The site considered here, on a rhodanese domain-containing protein from Bacteroidota, poses a mixed chemical problem. Hydrophobic side chains near the N-terminus lie close to a loop with exposed backbone groups and a helix bearing glutamates. A binder must cover the nonpolar surface while replacing the hydrogen bonds that the polar groups would otherwise make with water.

Target sequence: MIQQFKQFLGFGSNVDYQELIENGAKVVDVRSREEYASGHAEGSLNIPVNEVPQKIQQIKNLKSPVILCCASGMRASSVMGILKDAGMEVYNAGSWMNV

Starting nanobody (VHH) sequence: QVQLQESGGGLVQAGGSLRLSCAASGRTSGISKMGWFRQAPGKEREFVAAVYWRTGKTYNADSVKGRFTISRDNAKNTVSLQMNSLKPEDTAVYYCAARVLDPETLTASVYWGQGTQVTVSS

Co-folded model of the target and the binder:
Amino acid sequence: MIQQFKQFLGFGSNVDYQELIENGAKVVDVRSREEYASGHAEGSLNIPVNEVPQKIQQIKNLKSPVILCCASGMRASSVMGILKDAGMEVYNAGSWMNV
Amino acid sequence: QVQLQESGGGLVQAGGSLRLSCAASGRTSGISKMGWFRQAPGKEREFVAAVYWRTGKTYNADSVKGRFTISRDNAKNTVSLQMNSLKPEDTAVYYCAARVLDPETLTASVYWGQGTQVTVSS
């Protein structure tokens, strides 16, 4: 009872990435292939930051909101601008460990 | 900036059915999920059912599972609650709620309707 109440309302005003994933968002990890292979969020896609400009249409074809992640958030922040300019709904989770 | 309008409440005998509806208007593009809560006199507001807006995935409070079904219509920005096998303890004011996300600020807000009375007589 209290758990479902909180599940809807959330805690405070912060966005919950699990809520976004339950609502269909896709996680895109923009770290290098090697970093991704060493550990990543389960179910995430790997599109290294330097490949994003050539893969914008592929990302748009997900037809869902995108949660970006990397090691610290800096690469994800750069990609966020590119994808927002392309008209996408995009969130920056920072570290892949936050997802 | 999101306004919610409930309808469909009323008086019904135990064992009967009602269908509540809630229409969302205003800045609806960020709606992540919508749901129903209820509040009986002198009691705390409690969760009834919710639907994730993009996927249509639902979840219900245990007390209404199997009797109430939430559904949504994305084209009309409307959520509905089909209430079957109603009991006197279902008597309450039923509130529509919408949870809205803002990707720019990473914040979420919850908006509430004014409520619609459901009364189940024995």
């Amino acid at each position: 009872m209290i758990q479902q109440f909180k599940q809807f309302l959330g805690f405070g005003s912060n966005v919950d990435y699990q809520e976004l994933i339950e609502n269909g968002a896709k996680v895109v990890d923009v770290r290098s292939r090697e970093e991704y292979a060493s550990g990543h969020a389960e179910g995430s896609l790997n599109i290294p930051v330097n490949e994003v400009p050539q893969k914008i249409q592929q990302i748009k074809n997900l037809k869902s909101p995108v949660i970006l992640c990397c090691a610290s958030g800096m690469r994800a922040s750069s990609v966020m601008g590119i994808l927002k300019d392309a008209g996408m709904e995009v969130y920056n989770a920072g570290s892949w460990m936050n997802v | 900036q999101v306004q919610l309008q409930e309808s469909g409440g009323g008086l019904v005998q135990a064992g009967g059915s009602l269908r509540l509806s809630c229409a969302a208007s205003g800045r609806t593009s960020g709606i992540s999920k919508m749901g129903w809560f209820r509040q009986a006199p002198g009691k705390e507001r409690e969760f009834v059912a919710a639907v994730y807006w993009r996927t249509g995935k639902t979840y219900n409070a245990d007390s209404v599972k199997g009797r109430f079904t939430i559904s949504r219509d994305n084209a009309k920005n409307t959520v509905s609650l089909q209430m079957n096998s109603l009991k006197p303890e279902d008597t309450a004011v039923y509130y529509c709620a919408a949870r809205v996300l803002d990707p720019e600020t990473l914040t979420a807000s919850v908006y509430w309707g004014q409520g619609t009375q459901v009364t189940v007589s024995s």

All structures and binding effects described here are model predictions, and experiments might show otherwise. Residues are numbered sequentially along each chain, without an antibody numbering scheme. Each design is compared with its parent, the best design up to that point.

## Design 1: G35D+E104D

Binder Gly35 in CDR1 only grazes target Phe8, while Glu104 in CDR3 forms a salt bridge with target Lys84. For the G35D+E104D variant, binding probably deteriorates sharply, and the model cannot place the binder reliably. Asp35 may bury a charge beside an aromatic ring, and the shorter Asp104 may fall short of the lysine. The starting design remains the parent.

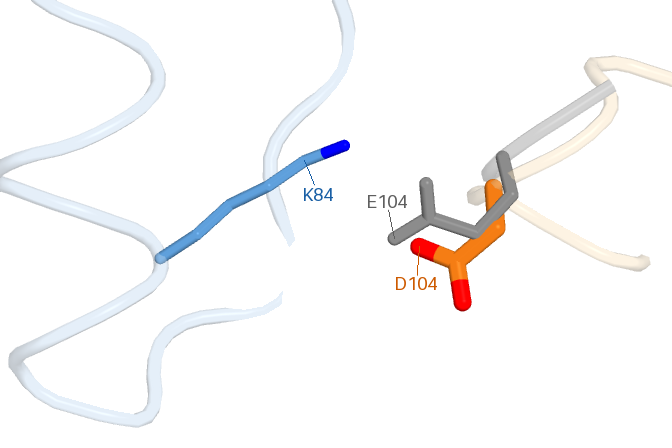
E104D beside target Lys84, with the old side chain gray, the new one orange and target residues blue. Here and below, any dashes link polar atoms that lie close in one sampled model; a bond that most other predictions lack is treated as absent in the text.

## Design 2: L106I+V110L

In CDR3, Leu106 rests against target Val15 and shares a main-chain hydrogen bond with it, and Val110 touches target Leu9. After L106I+V110L, the binder is predicted to gain affinity over its parent. Ile106 keeps the Val15 packing but loses the hydrogen bond, and Leu110 now meets target Phe8. Elsewhere, binder Tyr59 gains contact with target Gln4 and bonds to the Phe8 backbone, while binder Arg99 bonds to that of target Gly12. A small reseating of the interface may explain the gain, which cannot be assigned to either mutation. Both are carried forward.

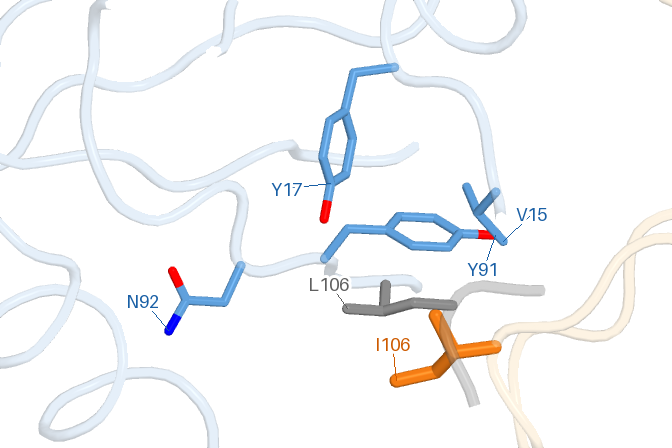
L106I among target Val15, Tyr17, Tyr91 and Asn92.

## Design 3: K33H+I106T

Lys33 in CDR1 hydrogen-bonds to the backbone of target Gln7 and Phe8 and lies against Phe8 and Glu19; binder Ile106 touches target Val15. K33H+I106T is predicted to be strongly unfavorable for binding, leaving the complex poorly defined. Histidine may not reach lysine's backbone partners, and threonine offers less nonpolar surface, but their effects cannot be separated. The parent is kept.

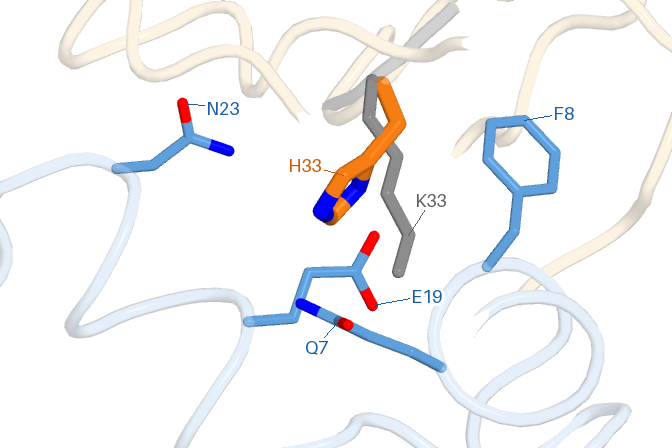
K33H overlaid on the parent's pose, near target Gln7, Phe8, Glu19 and Asn23.

## Design 4: T55I+L101S

Thr55 in CDR2 hydrogen-bonds to the backbone of target Glu22 and touches Asn23, while Leu101 in CDR3 sits against target Leu20. Bearing T55I+L101S, the binder is expected to bind far less strongly, and no dependable binding mode emerges. Isoleucine has no hydroxyl and serine cannot cover a leucine, so each position plausibly loses the chemistry that suits its neighbors. Neither mutation is retained.

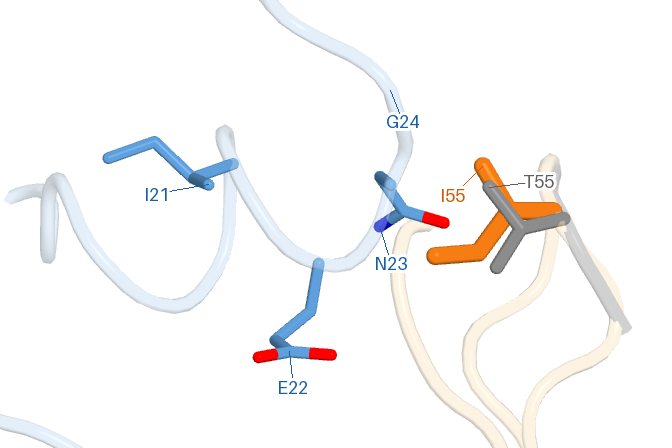
T55I overlaid on the parent's pose, beside target Ile21, Glu22, Asn23 and Gly24.

## Design 5: Y52L

Tyr52 in CDR2 hydrogen-bonds to target Gln7 and lies along Glu19, Glu22 and Asn23. Checked in silico, Y52L looks like a severe downgrade, with the binder's position left uncertain. Leucine can neither make the Gln7 bond nor span the same surface, and this parent may depend on one or both. Tyr52 stays.

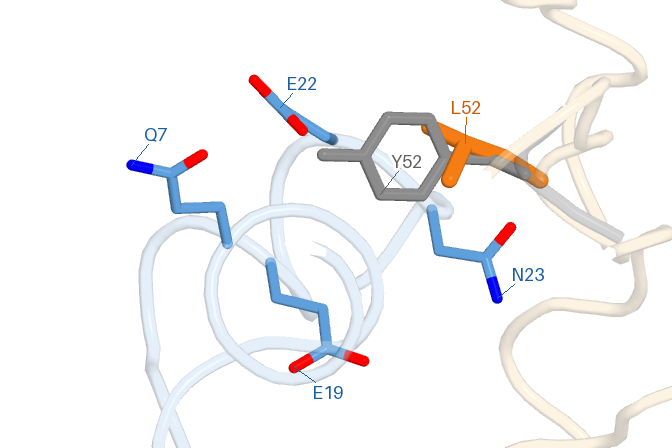
Y52L with target Gln7, Glu19, Glu22 and Asn23.

## Design 6: R99Q+A108L

Arg99 in CDR3 forms a salt bridge with target Glu19, touches Phe8 and Leu9, and hydrogen-bonds to the backbone of Leu9, Gly12 and Asn14. Binder Ala108 contacts target Ser13 and pairs with its main chain. If edited by R99Q+A108L, the binder is predicted to bind much less strongly, without a well-defined complex. Glutamine lacks the charge and reach of arginine, and Leu108 may crowd the backbone pairing. The parent is unchanged.

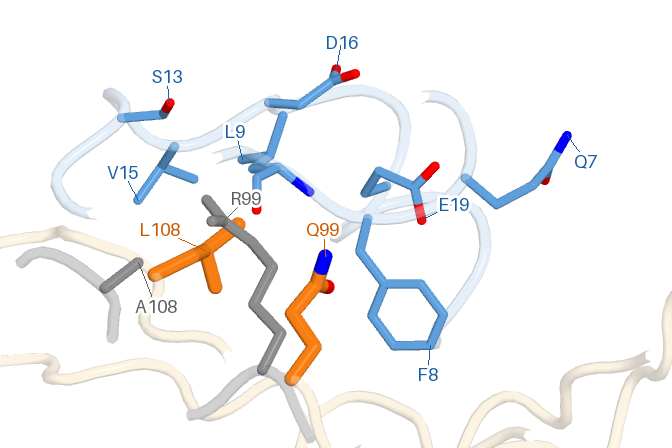
R99Q+A108L near target Phe8, Leu9, Ser13 and Glu19.

## Design 7: K33F

Binder Lys33, the partner of target Gln7, Phe8 and Glu19, is here replaced alone. For the K33F variant, binding probably deteriorates greatly, and the model settles on no trustworthy arrangement. A phenyl ring donates no hydrogen bonds, and in this parent it apparently finds no compensating fit. The mutation is set aside.

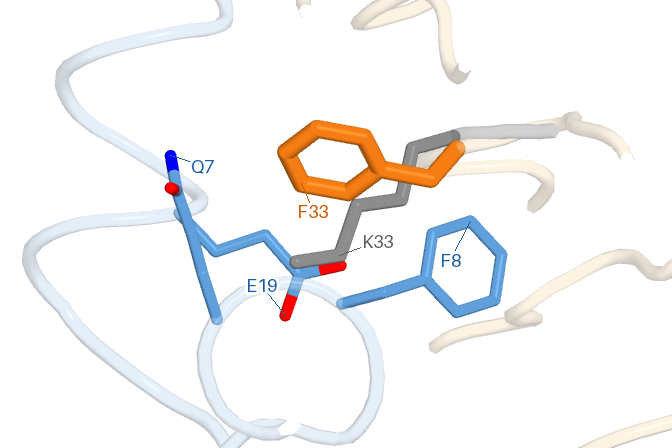
K33F overlaid on the parent's pose, with target Gln7, Phe8 and Glu19.

## Design 8: Y52F+T107L

Binder Tyr52 bonds to target Gln7 and lines the helix around Glu22, whereas Thr107 in CDR3 only brushes target Ser13 and Val15. After Y52F+T107L, the binder is expected to show a large loss in affinity, and its placement is unresolved. Since phenylalanine keeps the ring, the result is consistent with this parent needing the tyrosine hydroxyl, although Leu107 could also be responsible. Neither is kept.

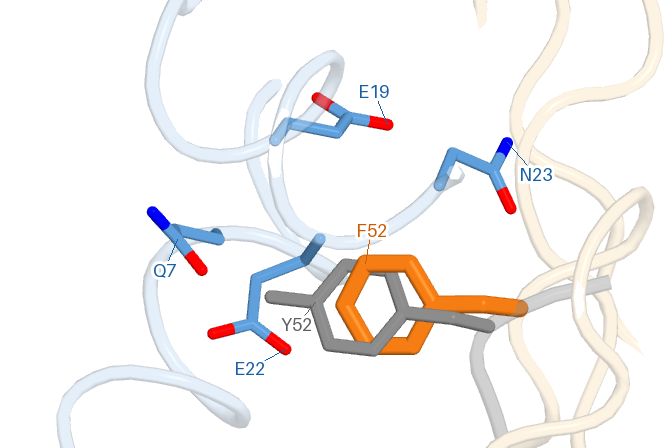
Y52F beside target Gln7, Glu19, Glu22 and Asn23.

## Design 9: T55R+L101M

Binder Thr55 again gives up its place at target Glu22 and Asn23, and binder Leu101 its place against target Leu20. T55R+L101M is predicted to be highly unfavorable for binding, yielding no credible complex. Methionine remains hydrophobic, so polarity at 101 cannot explain this loss; arginine may be too long for threonine's close approach, or leucine's shape may matter. The parent stands.

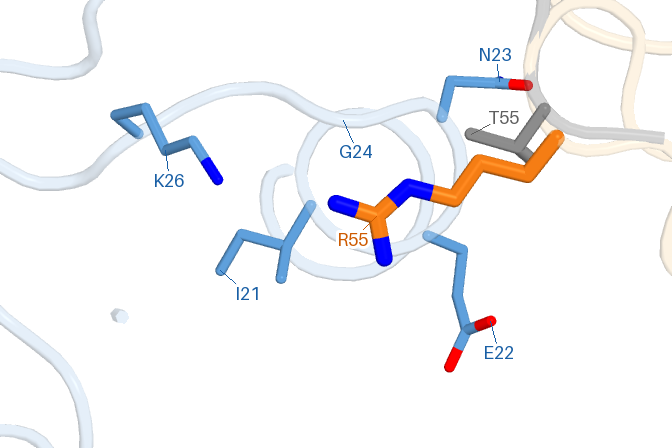
T55R near target Glu22, Asn23, Gly24 and Lys26.

## Design 10: T107N

Binder Thr107 makes only glancing contact with target Ser13 and Val15. Bearing T107N, the binder is predicted to bind with about the same strength. Asn107 skims the same residues, suggesting that this peripheral position accepts either small polar side chain. With no clear gain, Thr107 is retained.

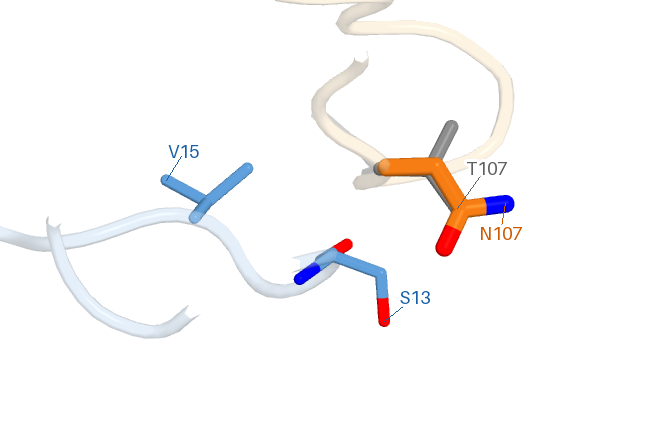
T107N next to target Ser13 and Val15.

## Design 11: Y59I+L101N

Tyr59 in CDR2 lies against target Gln4 and Gln7 and bonds to the Phe8 backbone, while binder Leu101 covers target Leu20. Checked in silico, Y59I+L101N looks like a major downgrade, and the docking becomes unreliable. Isoleucine removes both ring and hydroxyl, and asparagine sets an amide against a nonpolar partner; either could account for the loss. Both are discarded.

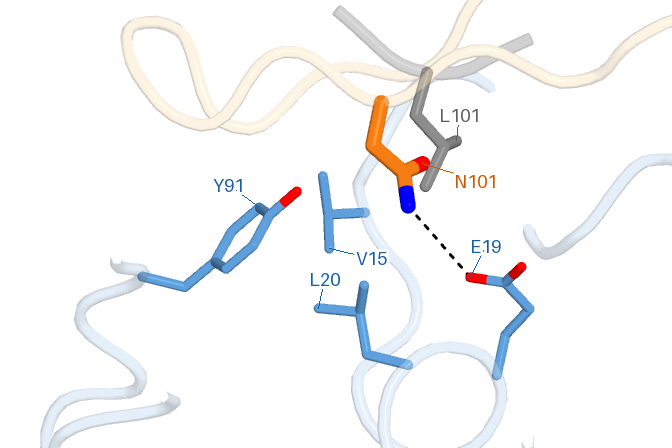
L101N among target Val15, Glu19, Leu20 and Tyr91.

## Design 12: A97L+L110I

Ala97 and Leu110 of CDR3 both contact target Phe8. If edited by A97L+L110I, the binder is expected to bind far less strongly, with no clear orientation on the target. Both replacements are hydrophobic, so shape is the likelier problem: Leu97 may take space that the ring needs, and β-branched Ile110 may fit it less well. The parent is retained.

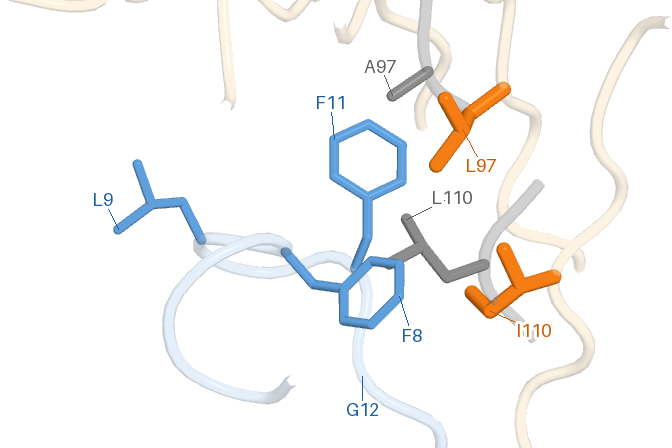
A97L+L110I around target Phe8, Leu9, Phe11 and Gly12.

## Design 13: K33F+I106Q

Binder Lys33 still engages target Gln7, Phe8 and Glu19, and binder Ile106 rests on target Val15. For the K33F+I106Q variant, binding probably improves. Phe33 nestles against target Phe5, Phe11 and Glu19, while Gln106 restores the main-chain bond to Val15 and touches target Tyr91. The target's N-terminal segment is also held differently: Phe5 gains contact with binder Ala50 and Tyr59 and leaves binder Phe37, Ala50 releases Phe8, and binder Phe47 releases Gln4. Tyr59 now bonds to target Glu22.

Because K33F alone is predicted to weaken this same parent, Gln106 appears to permit an arrangement in which the ring finds aromatic partners. I106Q is not tested alone, so the gain belongs to the pair, which is carried forward.

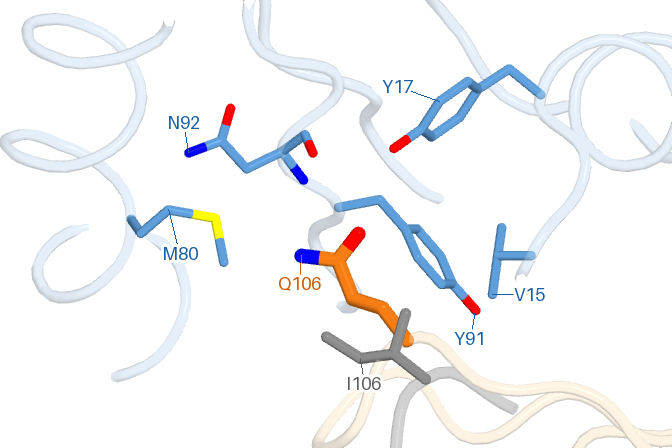
I106Q with target Val15, Tyr17, Met80, Tyr91 and Asn92.

## Design 14: S32V+P103D

Ser32 in CDR1 hydrogen-bonds to target Glu19 and, through its backbone, to Asn23. Pro103 in CDR3 lies on target Glu89 and Tyr91. After S32V+P103D, the binder is predicted to lose much of its affinity, and no convincing complex forms. Valine removes the hydroxyl available to Glu19, while aspartate may loosen the loop and repel Glu89. The parent is kept.

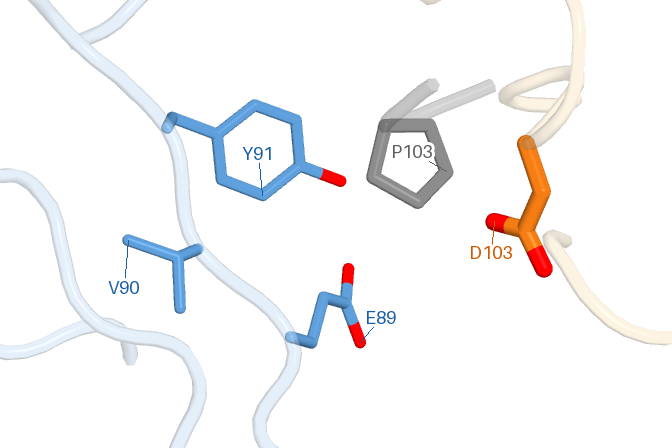
P103D overlaid on the parent's pose, near target Glu89, Val90 and Tyr91.

## Design 15: S32K+Y59V

Binder Ser32 bonds to target Glu19 and Asn23, and binder Tyr59 now covers target Met1, Ile2 and Phe5 while bonding to Glu22. S32K+Y59V is predicted to be very unfavorable for binding, and the pose becomes doubtful. Lysine complements Glu19 in charge but may be too long for serine's place, and valine can perform neither of tyrosine's roles. Neither mutation is adopted.

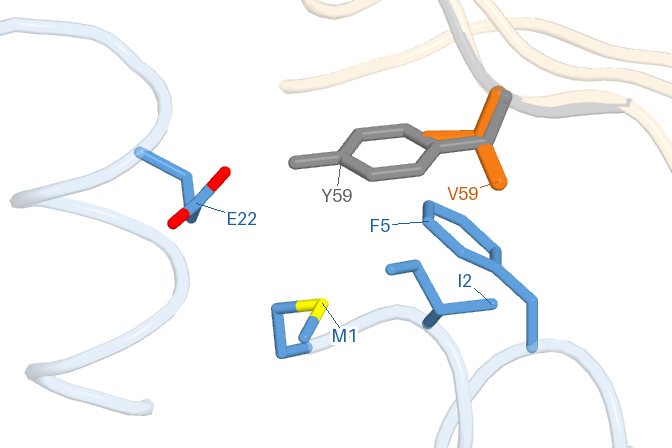
Y59V overlaid on the parent's pose, with target Met1, Ile2, Phe5 and Glu22.

## Design 16: Y52L

In the current parent, binder Tyr52 touches target Phe5, Glu19, Glu22 and Asn23, with no hydrogen bond to Gln7. Bearing Y52L, the binder is predicted to bind more strongly. Leu52 keeps only the Glu22 and Asn23 contacts, so the contacts alone do not explain the gain. The contrast with design 5 suggests that tyrosine becomes dispensable once its hydroxyl has lost its partner, and a smaller residue may leave more room for Phe5. This design becomes the parent.

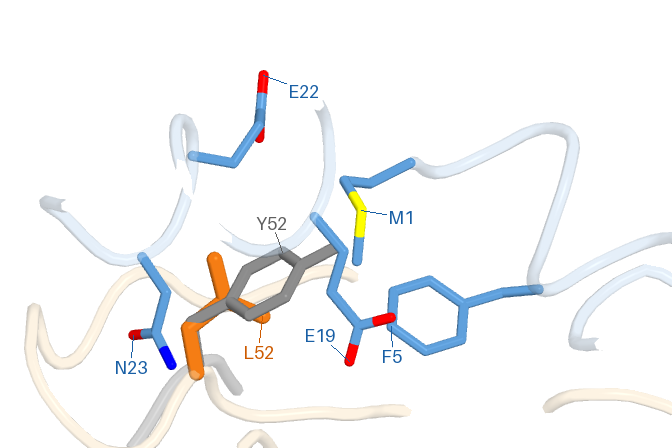
Y52L among target Met1, Phe5, Glu19, Glu22 and Asn23.

## Design 17: F33G+R99N

Binder Phe33 contacts target Phe5, Phe11 and Glu19. Binder Arg99 touches Phe11, forms a salt bridge with Glu19 and bonds to the backbone of target Gly12 and Asn14. Checked in silico, F33G+R99N looks like a large downgrade. Gly33 makes no consistent contact, and Asn99 retains only a hydrogen bond to Glu19. The binder shifts, separating its Arg45, Arg54 and Tyr59 from target Phe8, Lys63 and Ile2, respectively. Removing aromatic packing and charge pairing together probably undermines the center of the interface, and the parent is retained.

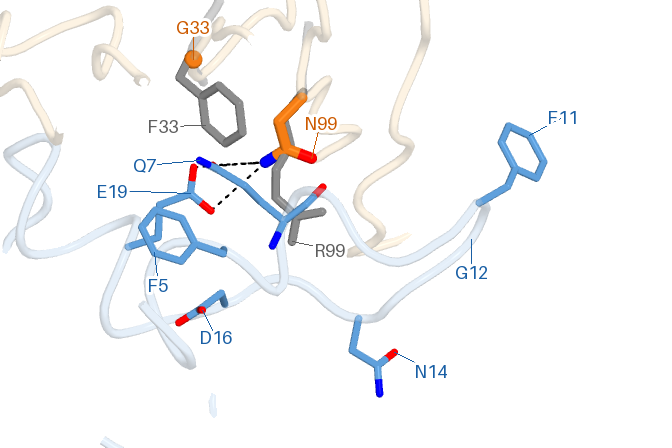
F33G+R99N near target Phe5, Phe11, Gly12, Asn14 and Glu19.

## The resulting binder

Design 16 is the best overall, differing from the start by K33F+Y52L+L106Q+V110L. It is predicted to bind far better than the starting nanobody, although its modelled interface is only moderately certain.

Final sequence: QVQLQESGGGLVQAGGSLRLSCAASGRTSGISFMGWFRQAPGKEREFVAAVLWRTGKTYNADSVKGRFTISRDNAKNTVSLQMNSLKPEDTAVYYCAARVLDPETQTASLYWGQGTQVTVSS

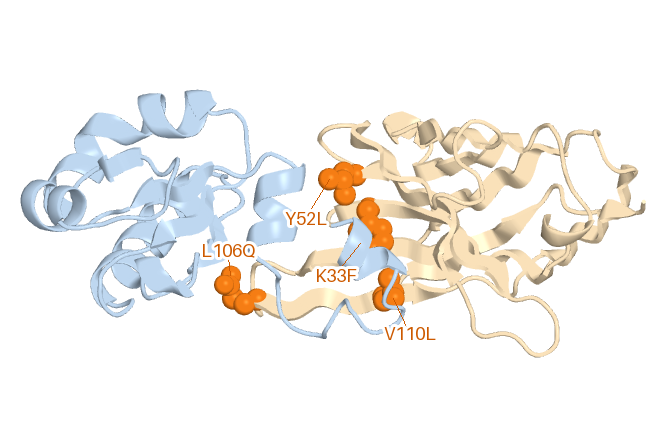
The final complex, with the target pale blue, the binder pale orange and side chains that differ from the start shown as orange spheres.

## What the target asks of a binder

The predictions favor nonpolar cover for the target's N-terminal residues. Binder Phe33, Phe47, Ala50 and Tyr59 surround target Phe5, while framework Arg45 and Trp112 contact Phe8. They also favor polar partners for the helix: a small hydroxyl at binder position 32 and a long cation at 99 for target Glu19, and Lys57 and Tyr59 for Glu22. Binder Arg54 and Thr55 engage target Asn23 through their backbones.

Along CDR3, the favored design keeps leucine at 101 against target Leu20, proline at 103 against Tyr91 and glutamate at 104 for Lys84. Gln106 and Ala108 pair with the target backbone at Val15 and Ser13, whereas position 107 tolerates threonine or asparagine.

The predictions argue against shortening Arg99, replacing Tyr59 with a small aliphatic residue, exchanging Thr55 or Leu101, and adding bulk at 97 or charge at 35, though all of this evidence comes from paired mutations. Above all, preferences depend on context: phenylalanine at 33 is favored only alongside Gln106, and leucine at 52 only once that pair has rearranged the interface.